The target is a four helix bundle protein from Bacteroidota.

Target sequence: MAFSNFKKWAAYAKSFKLATDIFRLSISFPKEEKYSLTDQVRRSSRSVCANLAEAFWKRRYPKHFVSKLTDCAGENAETQVWLDFALQSGYITEESHNALTRQAEEVGRLLTWMMNNPQQFELRK

Starting minibinder sequence: MSDREFDSLIAGAEHDASMFGTDEEAEEASALVDRAWSGPISPEERDELIRRARAVRERVRRSR

Here is the predicted structure of the unmutated complex.
Amino acid sequence: MAFSNFKKWAAYAKSFKLATDIFRLSISFPKEEKYSLTDQVRRSSRSVCANLAEAFWKRRYPKHFVSKLTDCAGENAETQVWLDFALQSGYITEESHNALTRQAEEVGRLLTWMMNNPQQFELRK
Amino acid sequence: MSDREFDSLIAGAEHDASMFGTDEEAEEASALVDRAWSGPISPEERDELIRRARAVRERVRRSR
């Protein structure tokens, strides 16, 4: 049974941790951002995880699998943009920004590897 | 070894260990990723990371 095996993917584990770290840090963001930056960065970081789960079920079709991973990469890049704005707006420290950016870059490298190695994820037969 | 090949080796080791390895092997591979991608590394440390990544992959493959 491999119904939730995508949770063992390194990209999923790393993106899940990133999203939860972002959530916790963003609790202190100003209320003015509740429906803007805060909402956007939470949504984009969580979308990486959701799109990975969708990619899991597209493994039978490598082009569809890679296409969904491209969506993951896009949301991950969007997350990095929001983290840059959070830094420039003074909502997070440079130390926190560096740590979260490193996590996002790690996720990005794992996604790139997955896109370049879809055969590692193919279903048997 | 090119930077692309290095990244692929590191990512592949983490994939293999997290999917098929023991918890200890998964932790080792995660540490390799963290070091390999958290900043500049010397040529000597890069060679060590290559050796460790290959070793983890080989151990995991033998137990599959």

All structures and outcomes here were computed, with each verdict resting on a predicted interface and none on an experiment.

## Trial 1: D34K

D34K, in the binder's second helix, left predicted binding essentially unchanged. Neither the starting design nor this variant could be placed on the target with confidence, so the charge reversal could not be read in terms of contacts. The starting design remained the running best.

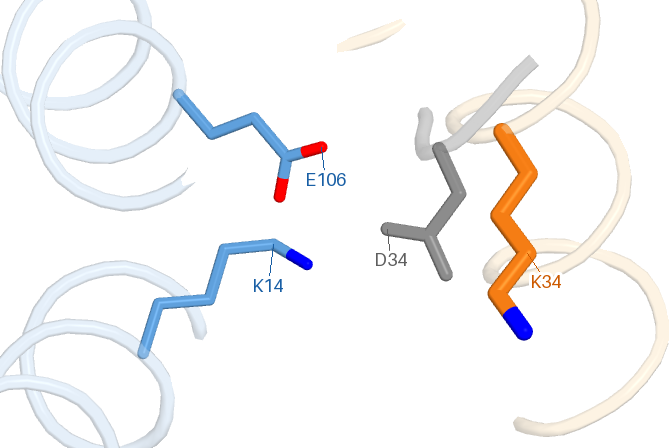
D34K beside target K14 and E106, with the old side chain in gray, the new one in orange and target residues in blue. These views use one predicted model apiece and draw its polar contacts as dashes; the text counts only contacts that most of the models share.

## Trial 2: S18T

In the first helix, S18T made no appreciable difference to the modelled interaction and was not kept. Threonine retained the hydroxyl and added a methyl group, but the binder's position stayed uncertain.

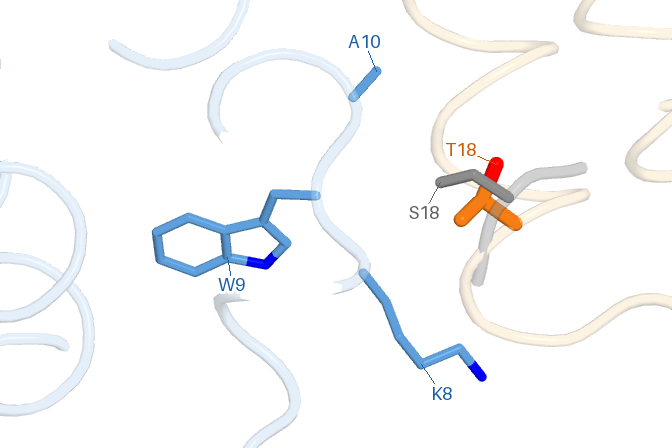
S18T with target K8, W9 and A10.

## Trial 3: W37E

W37E, in the second helix, gave a poorer predicted binder and was dropped. Trading a broad aromatic ring for a carboxylate may have removed useful packing surface, though neither version docked reliably enough to show this.

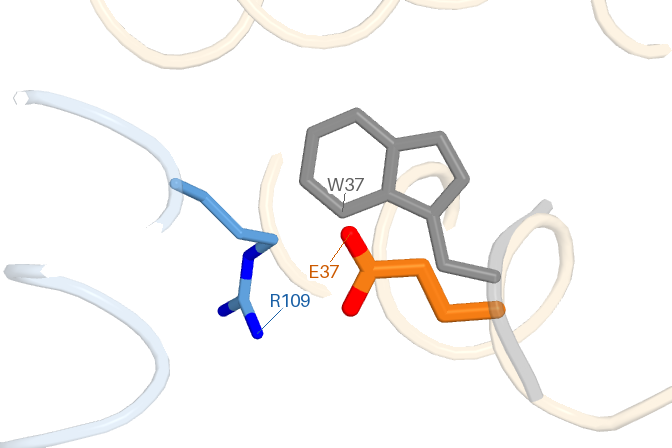
W37E near target R109, with the old binder laid onto the new pose.

## Trial 4: S38Q

The predicted effect of S38Q, in the loop after the second helix, was neutral. A longer polar side chain did not settle the binder into a defined orientation, and serine was retained.

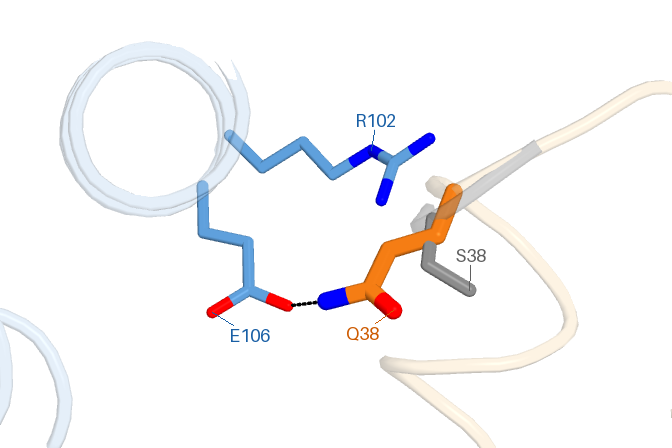
S38Q with target R102 and E106.

## Trial 5: S8Y

With S8Y in the first helix, predicted binding stayed about level. Tyrosine offered much more surface to bury than serine, yet no dependable interface emerged, and the substitution was set aside.

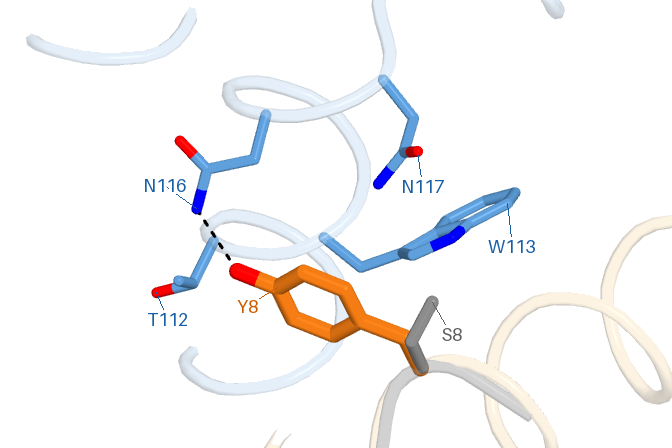
S8Y with target T112, W113, N116 and N117.

## Trial 6: H15L

The modelled interaction got weaker with H15L, also in the first helix. Leucine removed the side chain's capacity for hydrogen bonding, which may have mattered, but both complexes were too uncertain to identify a partner. Histidine stayed in place.

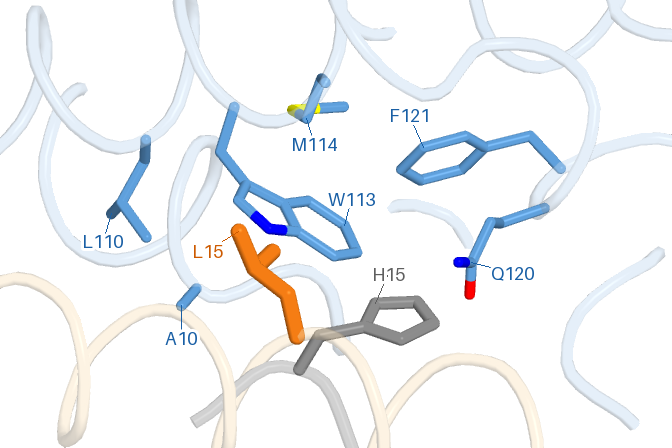
H15L among target A10, L110, W113, M114, Q120 and F121.

## Trial 7: S18E

S18E was expected to reduce affinity and was rejected. There were no trustworthy contacts to compare. Since threonine had been tolerated at this first-helix position, glutamate's extra length or its charge was the likely problem.

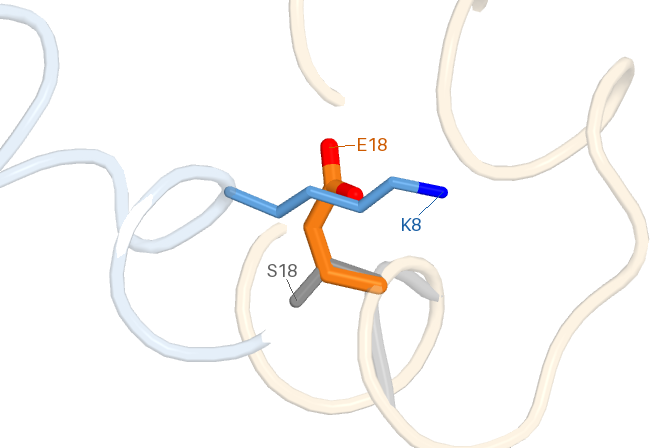
S18E near target K8, with the old binder superimposed on the new pose.

## Trial 8: D7E

Predicted binding was weaker after D7E, early in the first helix. The charge was conserved and the side chain grew by just one methylene, hinting that geometry mattered here, although the binding mode remained unresolved. The starting design was still the running best.

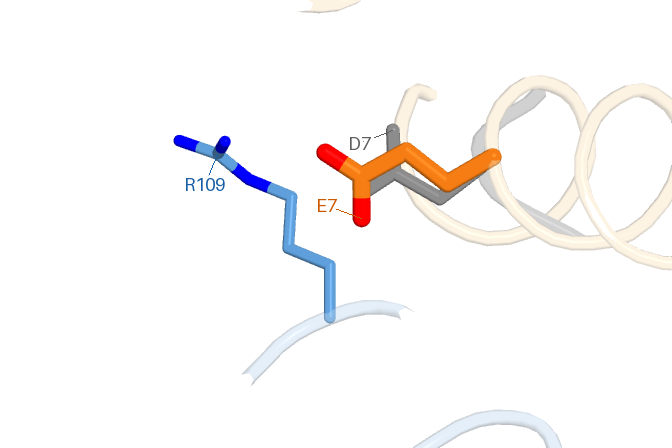
D7E beside target R109.

## Trial 9: H15N

H15N, in the first helix, produced a far better predicted binder and became the running best. The binder now adopted a well-defined position, with its N15 lying against target A10 and W113 and hydrogen bonding to the backbone of A10.

Asparagine is smaller than histidine, and its amide can both donate and accept hydrogen bonds. Taken with the loss on introducing leucine, this suggested that the site suited a compact polar group able to approach the target's main chain.

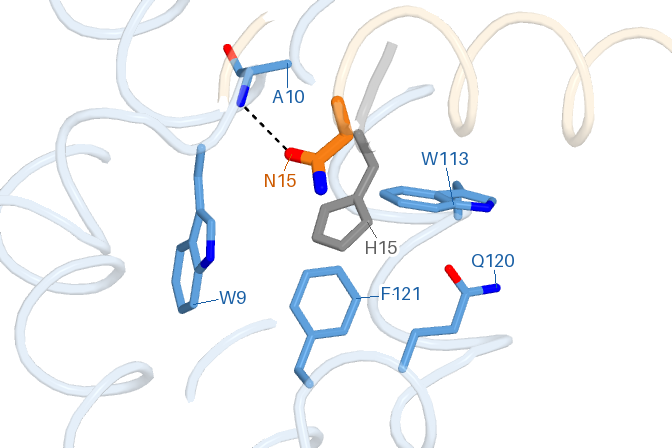
H15N among target W9, A10, W113, Q120 and F121.

## Trial 10: D16L

At the next position along the helix, D16L made the modelled interaction much stronger and was carried forward. The aspartate had found no consistent partner, whereas leucine rested against target W113 and Q120. A hydrophobic side chain probably suited the tryptophan surface better than a carboxylate, which is costly to strip of water.

Contacts shifted elsewhere too. Binder D7 gained packing and a salt bridge with target R109, and binder A11 met target L110. The salt bridge from binder E14 to target K14 disappeared, as did the hydrogen bonds from binder N15 and S18 to the target backbone at A10 and K8, respectively. The gain may therefore have reflected a reseating of the helix as well as the leucine's own packing.

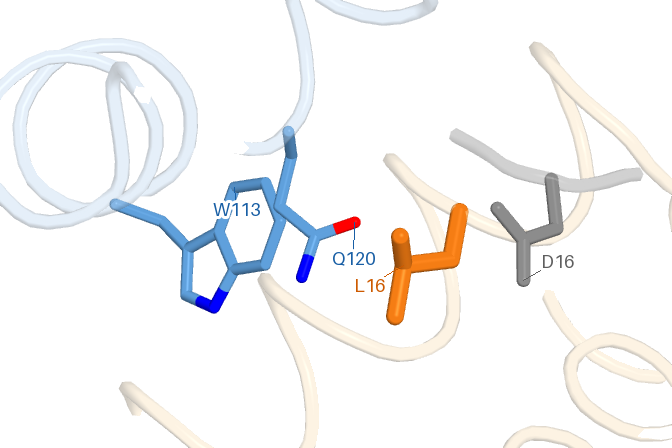
D16L with target W113 and Q120.

## Trial 11: R64L

R64L, at the binder's C-terminus, had a negative predicted effect. Arginine had hydrogen bonded to target Q120, while leucine made no lasting contact with the target. Losing that polar link without any packing in exchange plausibly explained the decline, and arginine was kept.

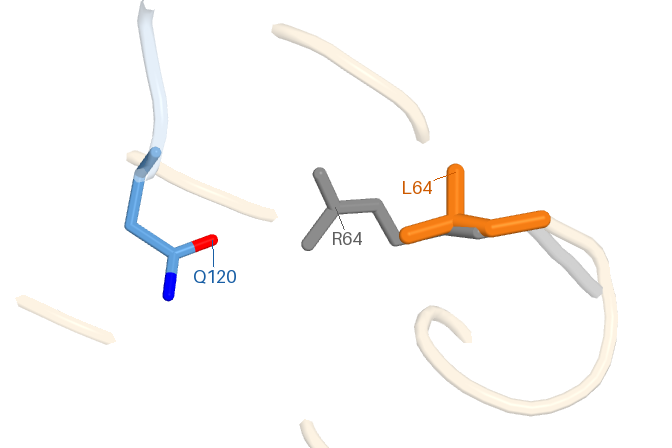
R64L near target Q120.

## Trial 12: L16K and W37K

L16K in the first helix and W37K in the second together made predicted binding far weaker, and neither was kept. In the running best, binder L16 had covered target W113 and Q120, while binder W37 lay across target E106, R109 and L110. With both lysines present, the binder no longer docked convincingly.

Two hydrophobic side chains had become flexible, charged ones, probably undermining the packing of both helices. The earlier results at each position fitted that reading, but the loss could not be apportioned between these substitutions.

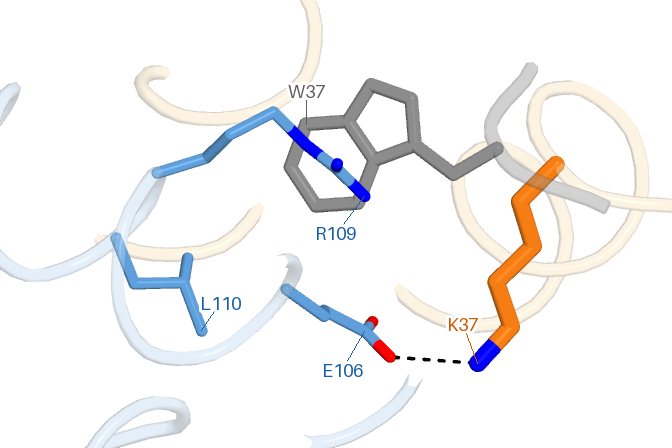
W37K with target E106, R109 and L110.

## Trial 13: E14F

E14F, in the first helix, was expected to enhance affinity and joined the running best. Glutamate had already touched target A10 and L110. Phenylalanine preserved those contacts and added packing against target K14. Alanine, leucine and the aliphatic stem of lysine offer a largely nonpolar surface, which likely suited the ring better than the acid.

Binder D34 also formed a salt bridge with target K14, while coming close to the like-charged target E106. That mix of attraction and repulsion left its net contribution unclear.

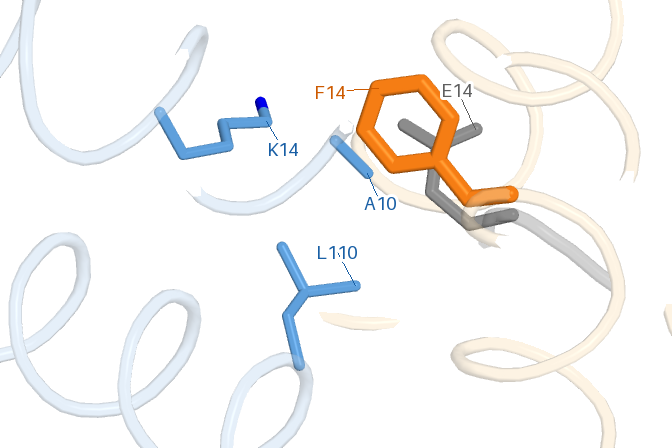
E14F with target A10, K14 and L110.

## Trial 14: M19G and V33A

Combining M19G in the first helix with V33A in the second gave a better predicted binder, and both were carried forward. Methionine had packed against target W9 and F121, whereas glycine only grazed target F3 and W9. Binder position 33 stayed peripheral, exchanging a glancing contact with target K14 for one with E106.

The new packing came from neighbours: binder S18 met target W9, and binder F20 reached target Q120 and F121. Removing bulk may have let the end of the first helix settle against this aromatic patch. Neither substitution was tried alone, so the credit belonged to the pair.

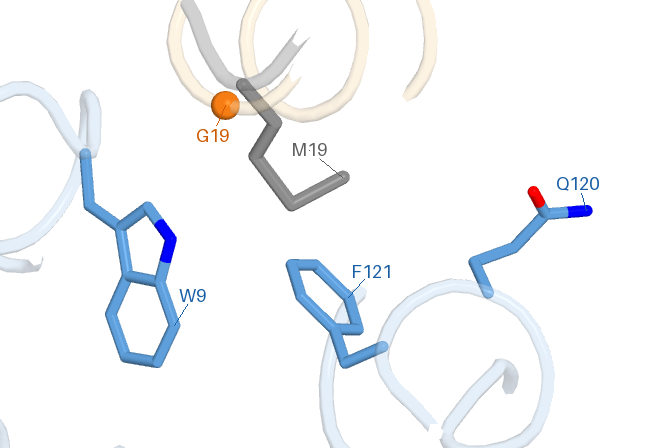
M19G with target W9, Q120 and F121.

## Trial 15: D7P

The modelled interaction became much weaker with D7P, which was discarded. Aspartate had packed against target R109 and formed a salt bridge with it, but proline held no stable contact. Binder A11 also lost target L110, although binder N15 picked up target F121.

Proline lacks both the charge and the backbone amide hydrogen, so it may have distorted the first helix as well as breaking the ion pair. Glutamate's poor showing in the starting design suggested that charge alone was not sufficient here.

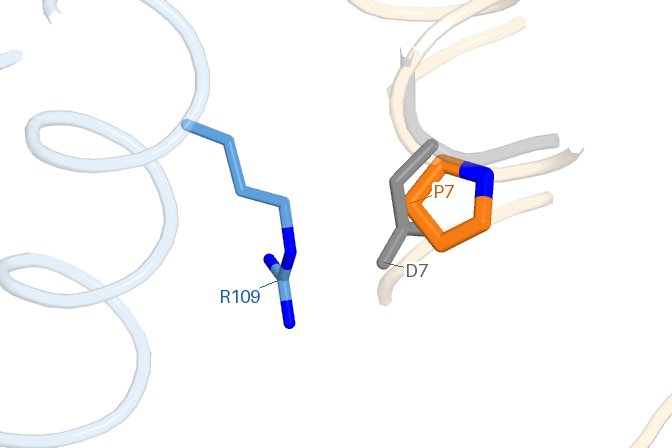
D7P beside target R109.

## Trial 16: S18Q

S18Q yielded a poorer predicted binder than the running best, so serine stayed. From the first helix, it had nestled against target W9 and A10 and hydrogen bonded to the A10 backbone. Glutamine retained only the packing on A10.

In the starting design, threonine had been neutral and glutamate unfavorable. All these results were consistent with a close approach that accommodated a short hydroxyl side chain more readily than a long one, charged or not.

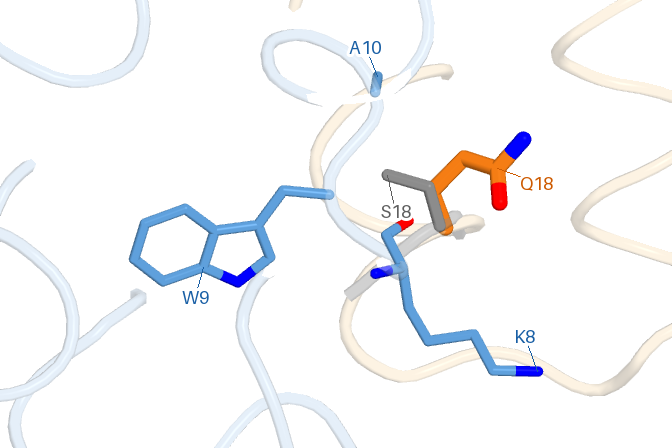
S18Q with target K8, W9 and A10.

## Trial 17: F20Y

At the end of the first helix, F20Y weakened predicted binding and was not adopted. Phenylalanine had contacted target F3, Q120 and F121. Tyrosine kept F3 and made a hydrogen bond to the Q120 backbone, but gave up the packing on Q120 and F121. Accommodating the hydroxyl may have shifted the ring, at a cost the new bond did not repay.

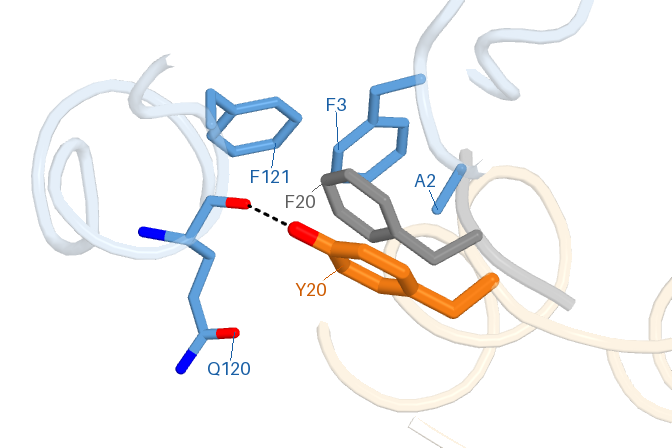
F20Y among target A2, F3, Q120 and F121.

## Trial 18: L16M

L16M, in the first helix, left the modelled interaction about as strong as before. Methionine lay against target W113 and Q120 just as leucine had, suggesting that this surface accepted a medium-sized hydrophobic side chain without demanding one shape. The running best kept leucine.

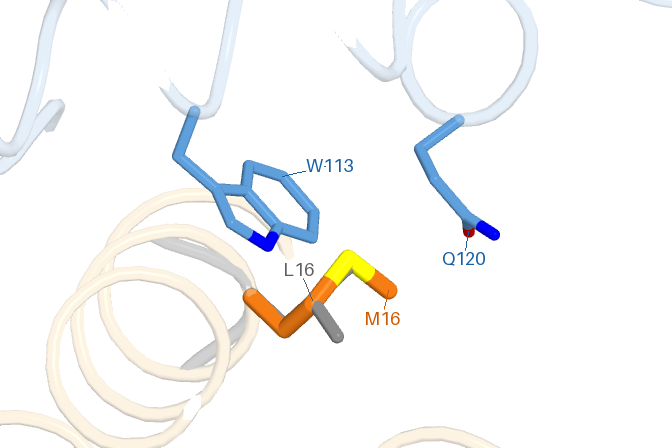
L16M with target W113 and Q120.

## The overall best design

The best design in the series carried E14F, H15N, D16L, M19G and V33A. It was a far better predicted binder than the start, with a confidently modelled interface.

Final sequence: MSDREFDSLIAGAFNLASGFGTDEEAEEASALADRAWSGPISPEERDELIRRARAVRERVRRSR

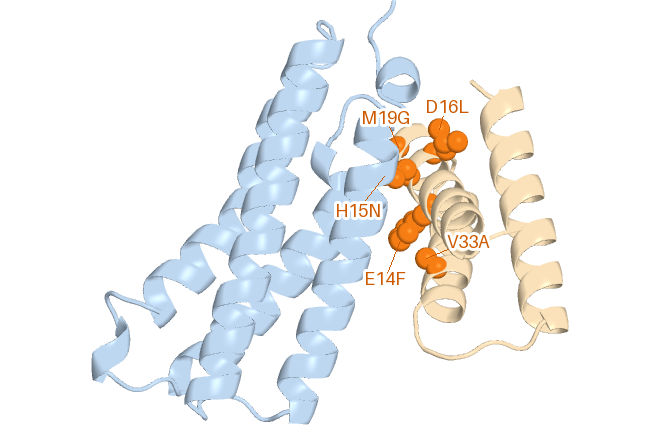
The whole final complex, with the target in pale blue, the binder in pale orange and side chains that differ from the start as orange spheres.

## What this target wants from a binder

The predictions favor a first helix that presents hydrophobic side chains: phenylalanine at binder position 14 against target A10, K14 and L110, leucine or methionine at 16 against target W113 and Q120, and phenylalanine at 20 against target F3, Q120 and F121. Binder A11 adds packing on target L110 and W113, and from the second helix binder W37 covers target E106, R109 and L110. Small residues at binder positions 19 and 33 are favored as a pair.

Near the target's main chain, the preference is for short polar groups. In the final model, binder N15 lay against target W113 and hydrogen bonded to the backbone of target L110, while binder S18 bonded to that of target A10. The predictions also favor aspartate at binder position 7 for target R109, and arginine at 64 for target Q120. Binder D34 paired with target K14, but its value was not established.

They argue against proline or glutamate at binder position 7, leucine at 15 or 64, long side chains at 18, tyrosine at 20, and charged residues in place of the hydrophobic ones at 14, 16 and 37.